Engineer: The target is a thermonuclease family protein from Oricola cellulosilytica: MPVCGSGRRFNCVVDGDTLWVDGEKIRVANIDAPEVRGRCGRESVLAAEATRRLGHLLDRKPISIRALGSDRFGRTLAVVATPDGDVGEALVRQQLAVRWRGRREPASTLCAG

The starting nanobody, numbered sequentially along its chain, is: QVQLVESGGGSVQAGGSLRLSCAASGVTLYTILIGWFRQAPGKQREFVAAISTAVGITYYADSVKGRFTITRDNAKNTMYLQMDSLKPEDTAVYYCNALVLTGGEYRYDYWGQGTQVTVSS

Analyst: Every structure and outcome here is computed, and none comes from a binding measurement.

Engineer: The first trial is T53S. The binder's Thr53, in CDR2, hydrogen-bonds to target Glu49 through both backbone and side chain. What happens?

Analyst: Predicted affinity is much lower, and no reliable pose emerges. Serine keeps the hydroxyl, so threonine's methyl group may be what holds it in position for Glu49.

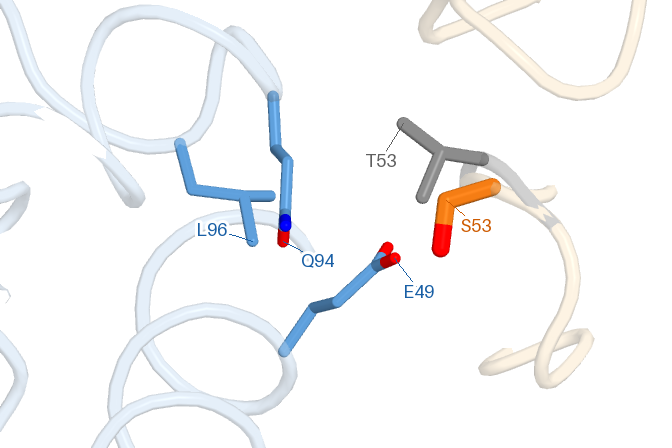
T53S overlaid on the earlier pose, with the old side chain gray, the new one orange, and target Glu49, Gln94 and Leu96 blue. Throughout, dashed lines are the polar contacts of just the one model drawn; the text goes by what most predictions agree on, which may be fewer bonds.

Engineer: Next door, binder Ser52 hydrogen-bonds to and rests against the same glutamate. What about S52F?

Analyst: It is expected to hurt. The binder's placement is uncertain, possibly because phenylalanine gives up that hydrogen bond and needs more room.

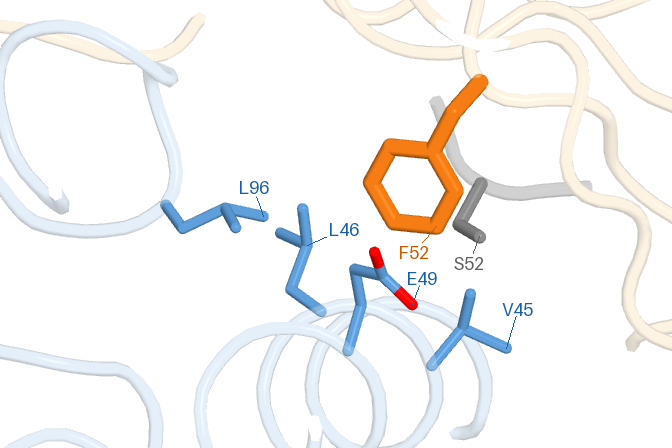
S52F beside target Val45, Leu46, Glu49 and Leu96.

Engineer: L33Q changes a CDR1 leucine that lies against target Arg42, Val45 and Leu46. How does it fare?

Analyst: It underperforms badly in silico, with no dependable pose. That face of the target helix is largely hydrophobic and probably suits leucine better than a polar amide.

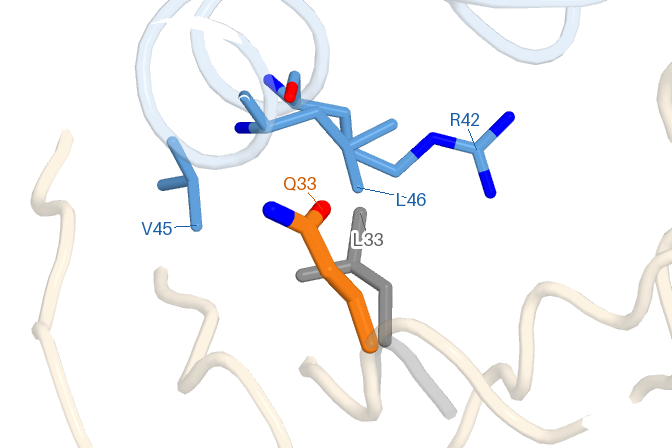
L33Q overlaid on the earlier pose, near target Arg42, Val45 and Leu46.

Engineer: In CDR3, Arg107 forms a salt bridge with target Glu105, hydrogen-bonds to the backbone of target Gln95, and touches target Thr109 and Leu110. What does R107V do?

Analyst: The predicted effect is strongly negative, and the new contacts are uncertain. Valine has neither arginine's charge nor its reach, which likely explains the loss.

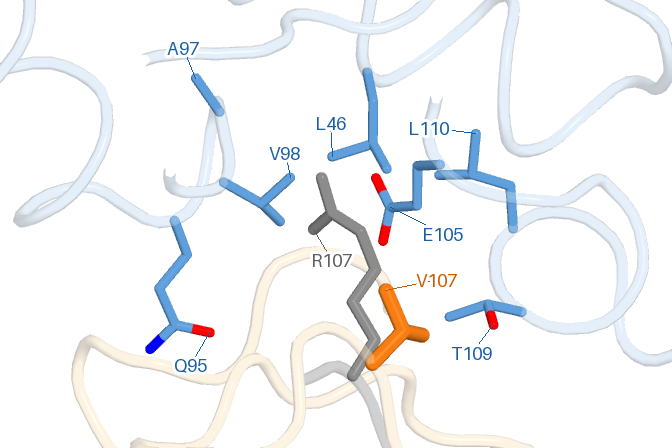
R107V overlaid on the earlier pose, with target Gln95, Glu105, Thr109 and Leu110.

Engineer: How about A50S+N97W? Ala50 in CDR2 only grazes target Val45, while Asn97 in CDR3 hydrogen-bonds to target Arg42.

Analyst: The pair is predicted to be very damaging and yields no convincing complex. Tryptophan may crowd Arg42 where a small amide fits, though the effects of the two edits can't be separated.

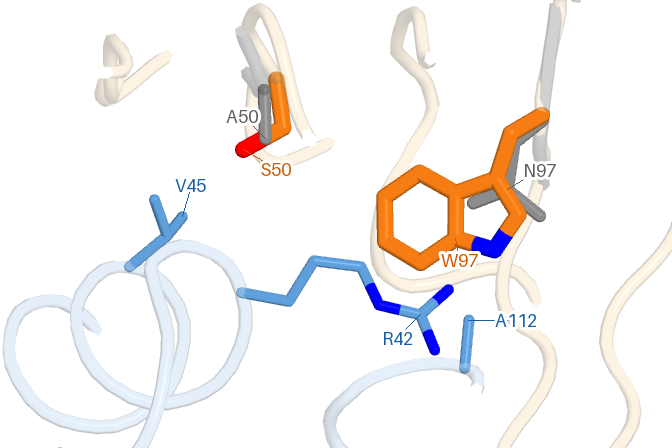
A50S+N97W overlaid on the earlier pose, near target Arg42, Val45 and Ala112.

Engineer: In T58V+G104W, the CDR2 threonine has no steady target contact, and the CDR3 glycine shares a backbone-to-backbone hydrogen bond with target Arg99. What is the result?

Analyst: Predicted affinity is far lower, with the pose unresolved. Glycine allows backbone shapes that tryptophan resists, so the loop may be distorted, but T58V could contribute too.

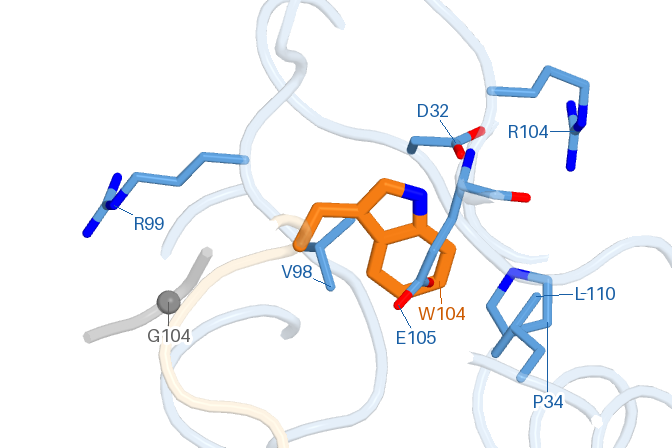
G104W overlaid on the earlier pose, near target Val98, Arg99, Arg104 and Glu105.

Engineer: And T31H+S52N? The backbone of Thr31 in CDR1 hydrogen-bonds to target Gln95, and binder Ser52 has its bond to target Glu49.

Analyst: This is expected to hurt a great deal, so the starting sequence remains the working design. There is no trustworthy pose to explain why, though either larger side chain might disturb those bonds.

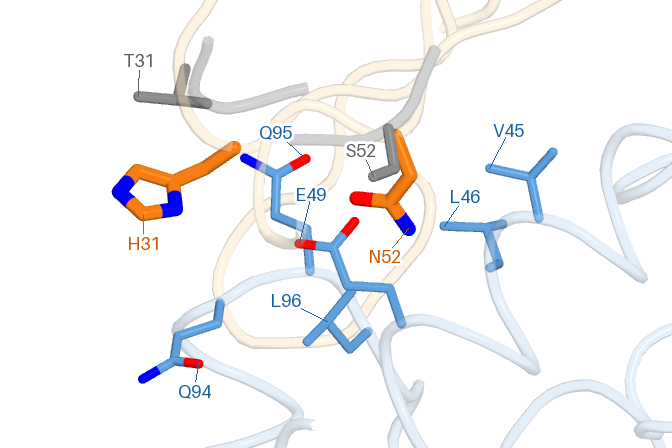
T31H+S52N overlaid on the earlier pose, with target Glu49, Gln95 and Leu96.

Engineer: S52F+G103E replaces that serine again, along with a CDR3 glycine that just brushes target Arg99. How does the combination do?

Analyst: It outperforms the start in silico and becomes the working design. Phe52 lies against target Val45, Leu46, Glu49 and Leu96, a mostly hydrophobic patch that plausibly suits a ring. Binder Ile32, Phe47 and Tyr59 gain contacts with target Gln95, Val45 and Ala48, respectively. Binder Gly104 and Arg107 lose their hydrogen bonds to the backbones of target Arg99 and Gln95.

Since S52F alone underperforms, G103E makes the difference alongside Phe52. Yet Glu103 has no steady target contact here, so the contacts don't explain the rescue.

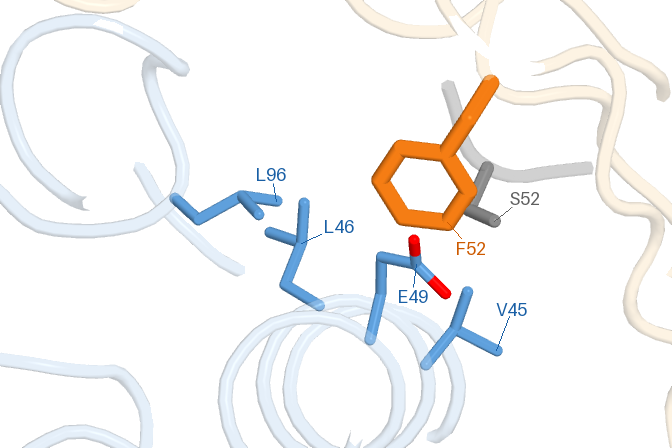
S52F among target Val45, Leu46, Glu49 and Leu96.

Engineer: Asp109 in CDR3 forms a salt bridge with target Arg42 and touches target Ala112. What follows from D109T?

Analyst: Predicted affinity is sharply lower, and the binder can't be placed with confidence. Neutral threonine can't form the salt bridge, which suggests that Arg42 needs an acidic partner.

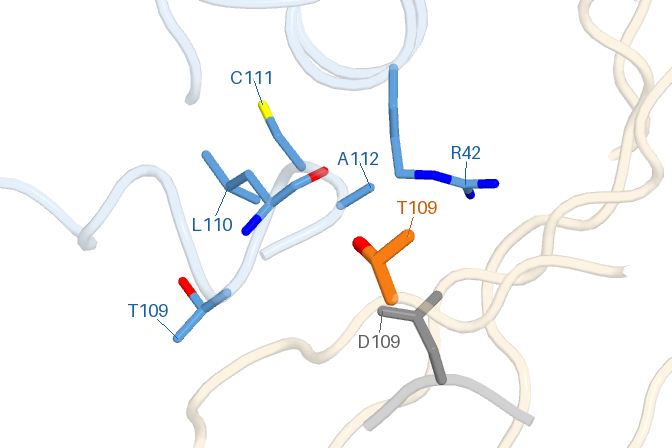
D109T near target Arg42, Cys111 and Ala112.

Engineer: Consider E105G+R107V in CDR3. The binder's Glu105 forms salt bridges with target Arg99 and Arg101 and hydrogen-bonds to the former's backbone. Binder Arg107 still pairs with the target's own Glu105.

Analyst: The predicted effect is severely negative, without a credible pose. Removing both charges probably costs the loop its anchors. R107V is already damaging by itself in the starting design, so this says little about E105G.

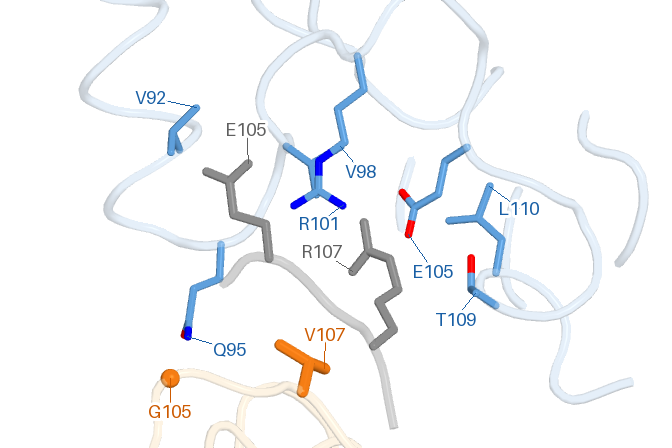
E105G+R107V overlaid on the earlier pose, with target Arg101, Glu105, Thr109 and Leu110.

Engineer: Leu101 in CDR3 rests on target Gln95 and Val98, and its backbone hydrogen-bonds to that glutamine. What does L101A bring?

Analyst: It is predicted to be advantageous and joins the working design. Alanine still touches Gln95, but without the hydrogen bond or the Val98 contact. A small side chain may let the loop settle more easily, though the contacts alone don't account for the gain.

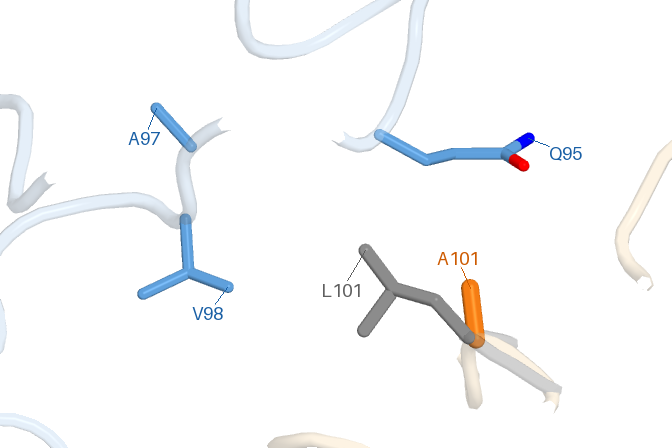
L101A beside target Gln95, Ala97 and Val98.

Engineer: What about F52W+Y106W? Binder Phe52 covers target Val45, Leu46, Glu49 and Leu96, and Tyr106 in CDR3 sits against target Val98, Arg101, Glu105, Pro106 and Thr109.

Analyst: It underperforms by a wide margin in silico. Trp52 loses target Val45 and Leu46, while Trp106 trades target Thr109 for Arg103. Binder Ile57 and Tyr59 also come away from target Arg52 and Ala48. The larger rings may fit less snugly, but neither can be singled out.

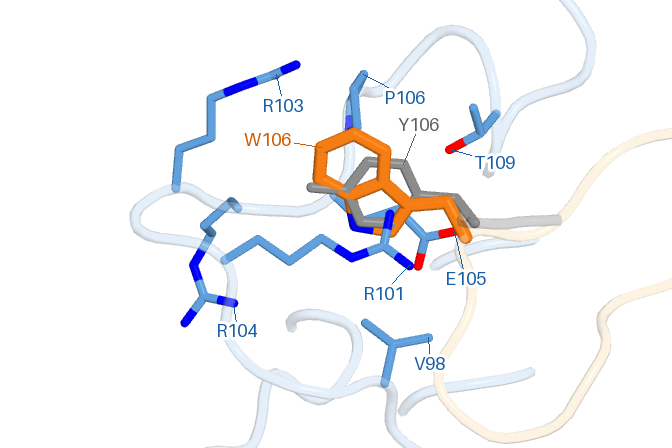
Y106W with target Val98, Arg101, Arg103, Pro106 and Thr109.

Engineer: F52Y+G104D alters the same phenylalanine and binder Gly104, whose backbone now hydrogen-bonds to target Arg101. What is the prediction?

Analyst: The pair is expected to hurt substantially, and no clear pose is found. A hydroxyl may sit poorly on the hydrophobic patch, or aspartate may restrict a turn that relies on glycine.

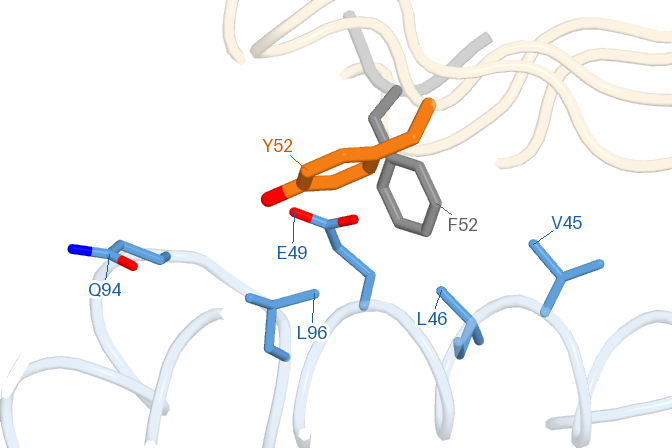
F52Y near target Val45, Leu46, Glu49 and Leu96.

Engineer: Ile32 in CDR1 leans on target Gln95. How does I32N compare?

Analyst: Predicted affinity is lower, although Asn32 keeps that contact and adds a hydrogen bond to Gln95 from its backbone. The cost of taking a polar amide out of water may outweigh the extra bond.

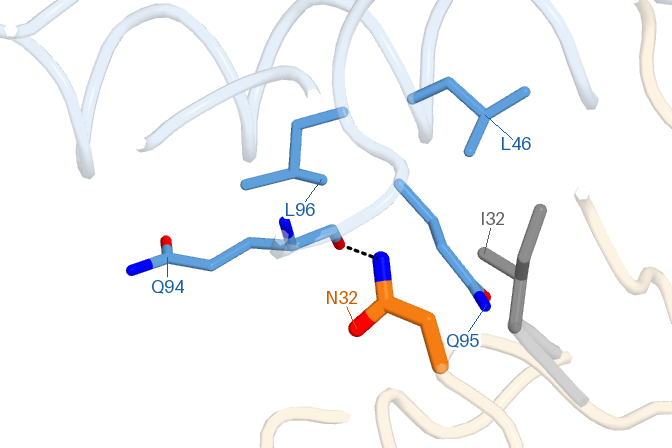
I32N beside target Leu46, Gln94, Gln95 and Leu96.

Engineer: I32F+G104L changes that isoleucine on target Gln95 and the glycine bonded to target Arg101. Where does it land?

Analyst: The predicted effect is negative. Phe32 reaches target Leu46 as well as Gln95, but Leu104 has no stable contact. Binder Leu99 loses target Leu46, and binder Tyr106 loses target Val98 and Arg101, while binder Glu105 comes to rest on that arginine. Disruption of CDR3 may outweigh the new packing, and either edit could be responsible.

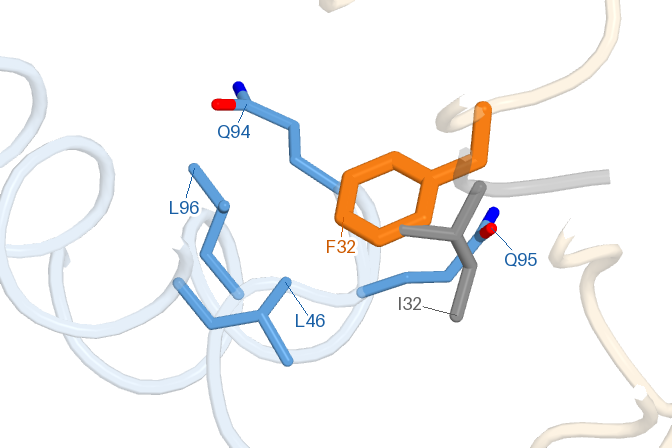
I32F beside target Leu46, Gln94, Gln95 and Leu96.

Engineer: In I32L+I57S, the same isoleucine changes along with Ile57 in CDR2, which lies against target Arg52. What happens?

Analyst: Predicted affinity is higher, and both edits enter the working design. Leu32 stays on target Gln95, while Ser57 hydrogen-bonds to target Glu49 and Arg52. A hydroxyl plausibly suits those charged neighbours, though neither edit appears alone.

Elsewhere, binder Ala101 gains a backbone hydrogen bond to target Gln95, and binder Leu33 loses target Leu46. Binder Glu103 now forms a salt bridge with target Arg99, while also approaching the like-charged target Glu89.

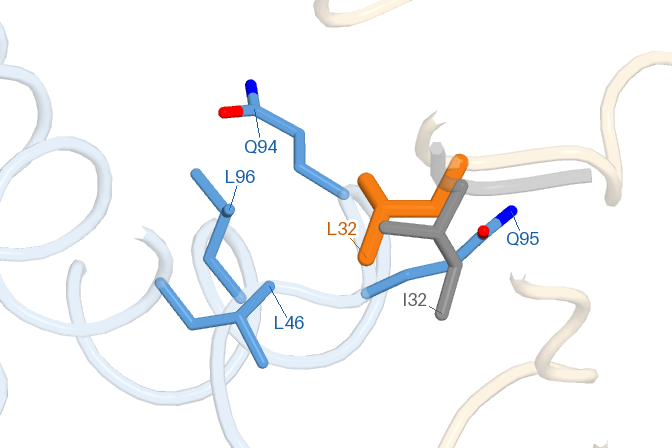
I32L beside target Leu46, Gln94, Gln95 and Leu96.

Engineer: With binder Ala101 holding target Gln95 through its backbone, what does A101R do?

Analyst: It is predicted to be highly damaging. The new arginine touches Gln95 and hydrogen-bonds to the backbone of target Val92, but the bond to Gln95 is gone. Binder Glu103 moves away from target Glu89 and also loses its packing against target Val92 and Arg93. The long side chain probably displaces the loop.

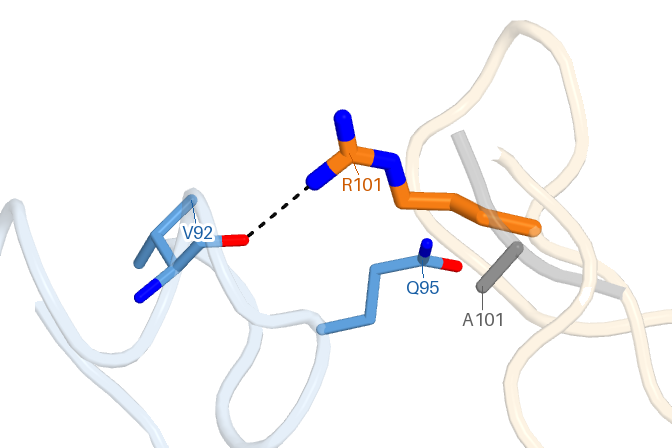
A101R with target Val92 and Gln95.

Engineer: And A101R+E105G, which changes that alanine together with the binder glutamate salt-bridged to target Arg101?

Analyst: It greatly underperforms the working design in silico. The new arginine makes the same contacts as it does alone, with the same losses at binder Glu103. Gly105 only skims target Val98 and Arg101. Losing the salt bridge may add to the harm, but A101R is enough for a large drop.

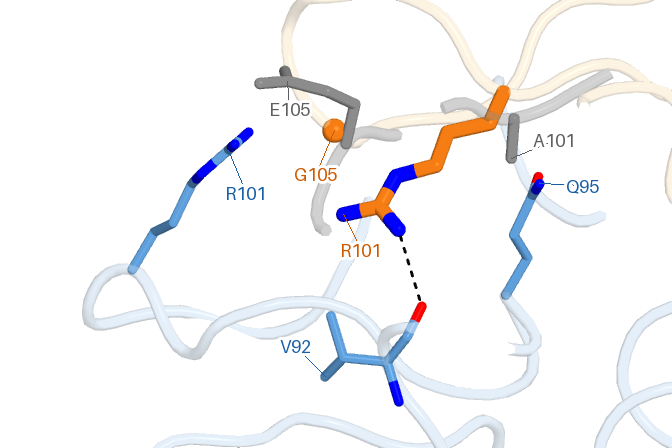
A101R+E105G with target Val92, Gln95 and Arg101.

Engineer: Which design is best overall?

Analyst: The one carrying I32L+S52F+I57S+L101A+G103E. Its predicted affinity is far higher than the start's, and its interface is modelled with confidence. Its sequence is: QVQLVESGGGSVQAGGSLRLSCAASGVTLYTLLIGWFRQAPGKQREFVAAIFTAVGSTYYADSVKGRFTITRDNAKNTMYLQMDSLKPEDTAVYYCNALVATEGEYRYDYWGQGTQVTVSS

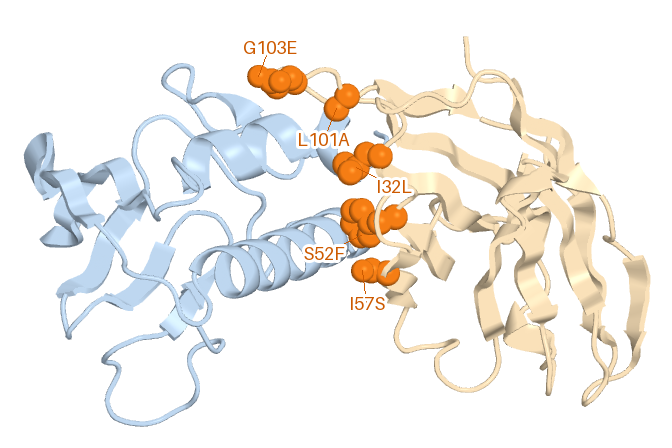
The whole final complex, with the target pale blue, the binder pale orange, and side chains that differ from the start as orange spheres.

Engineer: So what does this target want from a binder?

Analyst: The predictions favor matched charges in CDR3, with an acid at binder position 109 for target Arg42 and an arginine at 107 for target Glu105. Binder Asn97 also bonds to target Arg42, binder Glu103 and Glu105 meet target Arg99 and Arg101, and binder Tyr106 supplies broad aromatic packing.

Along the target helix from Arg42 to Arg52, they favor the binder's hydrophobic Leu33 and its Thr53. Binder Phe52 is favored when paired with Glu103, and a hydrogen-bonding Ser57 together with an aliphatic Leu32. Beside target Gln95, binder position 101 does best when small.

The predictions argue against polar amides at binder positions 32 and 33, a long side chain at 101, and losing the charge at 107 or 109. Larger rings at 52 or 106, tryptophan at 97 and replacements for Gly104 also look unfavorable, though that evidence comes only from paired edits.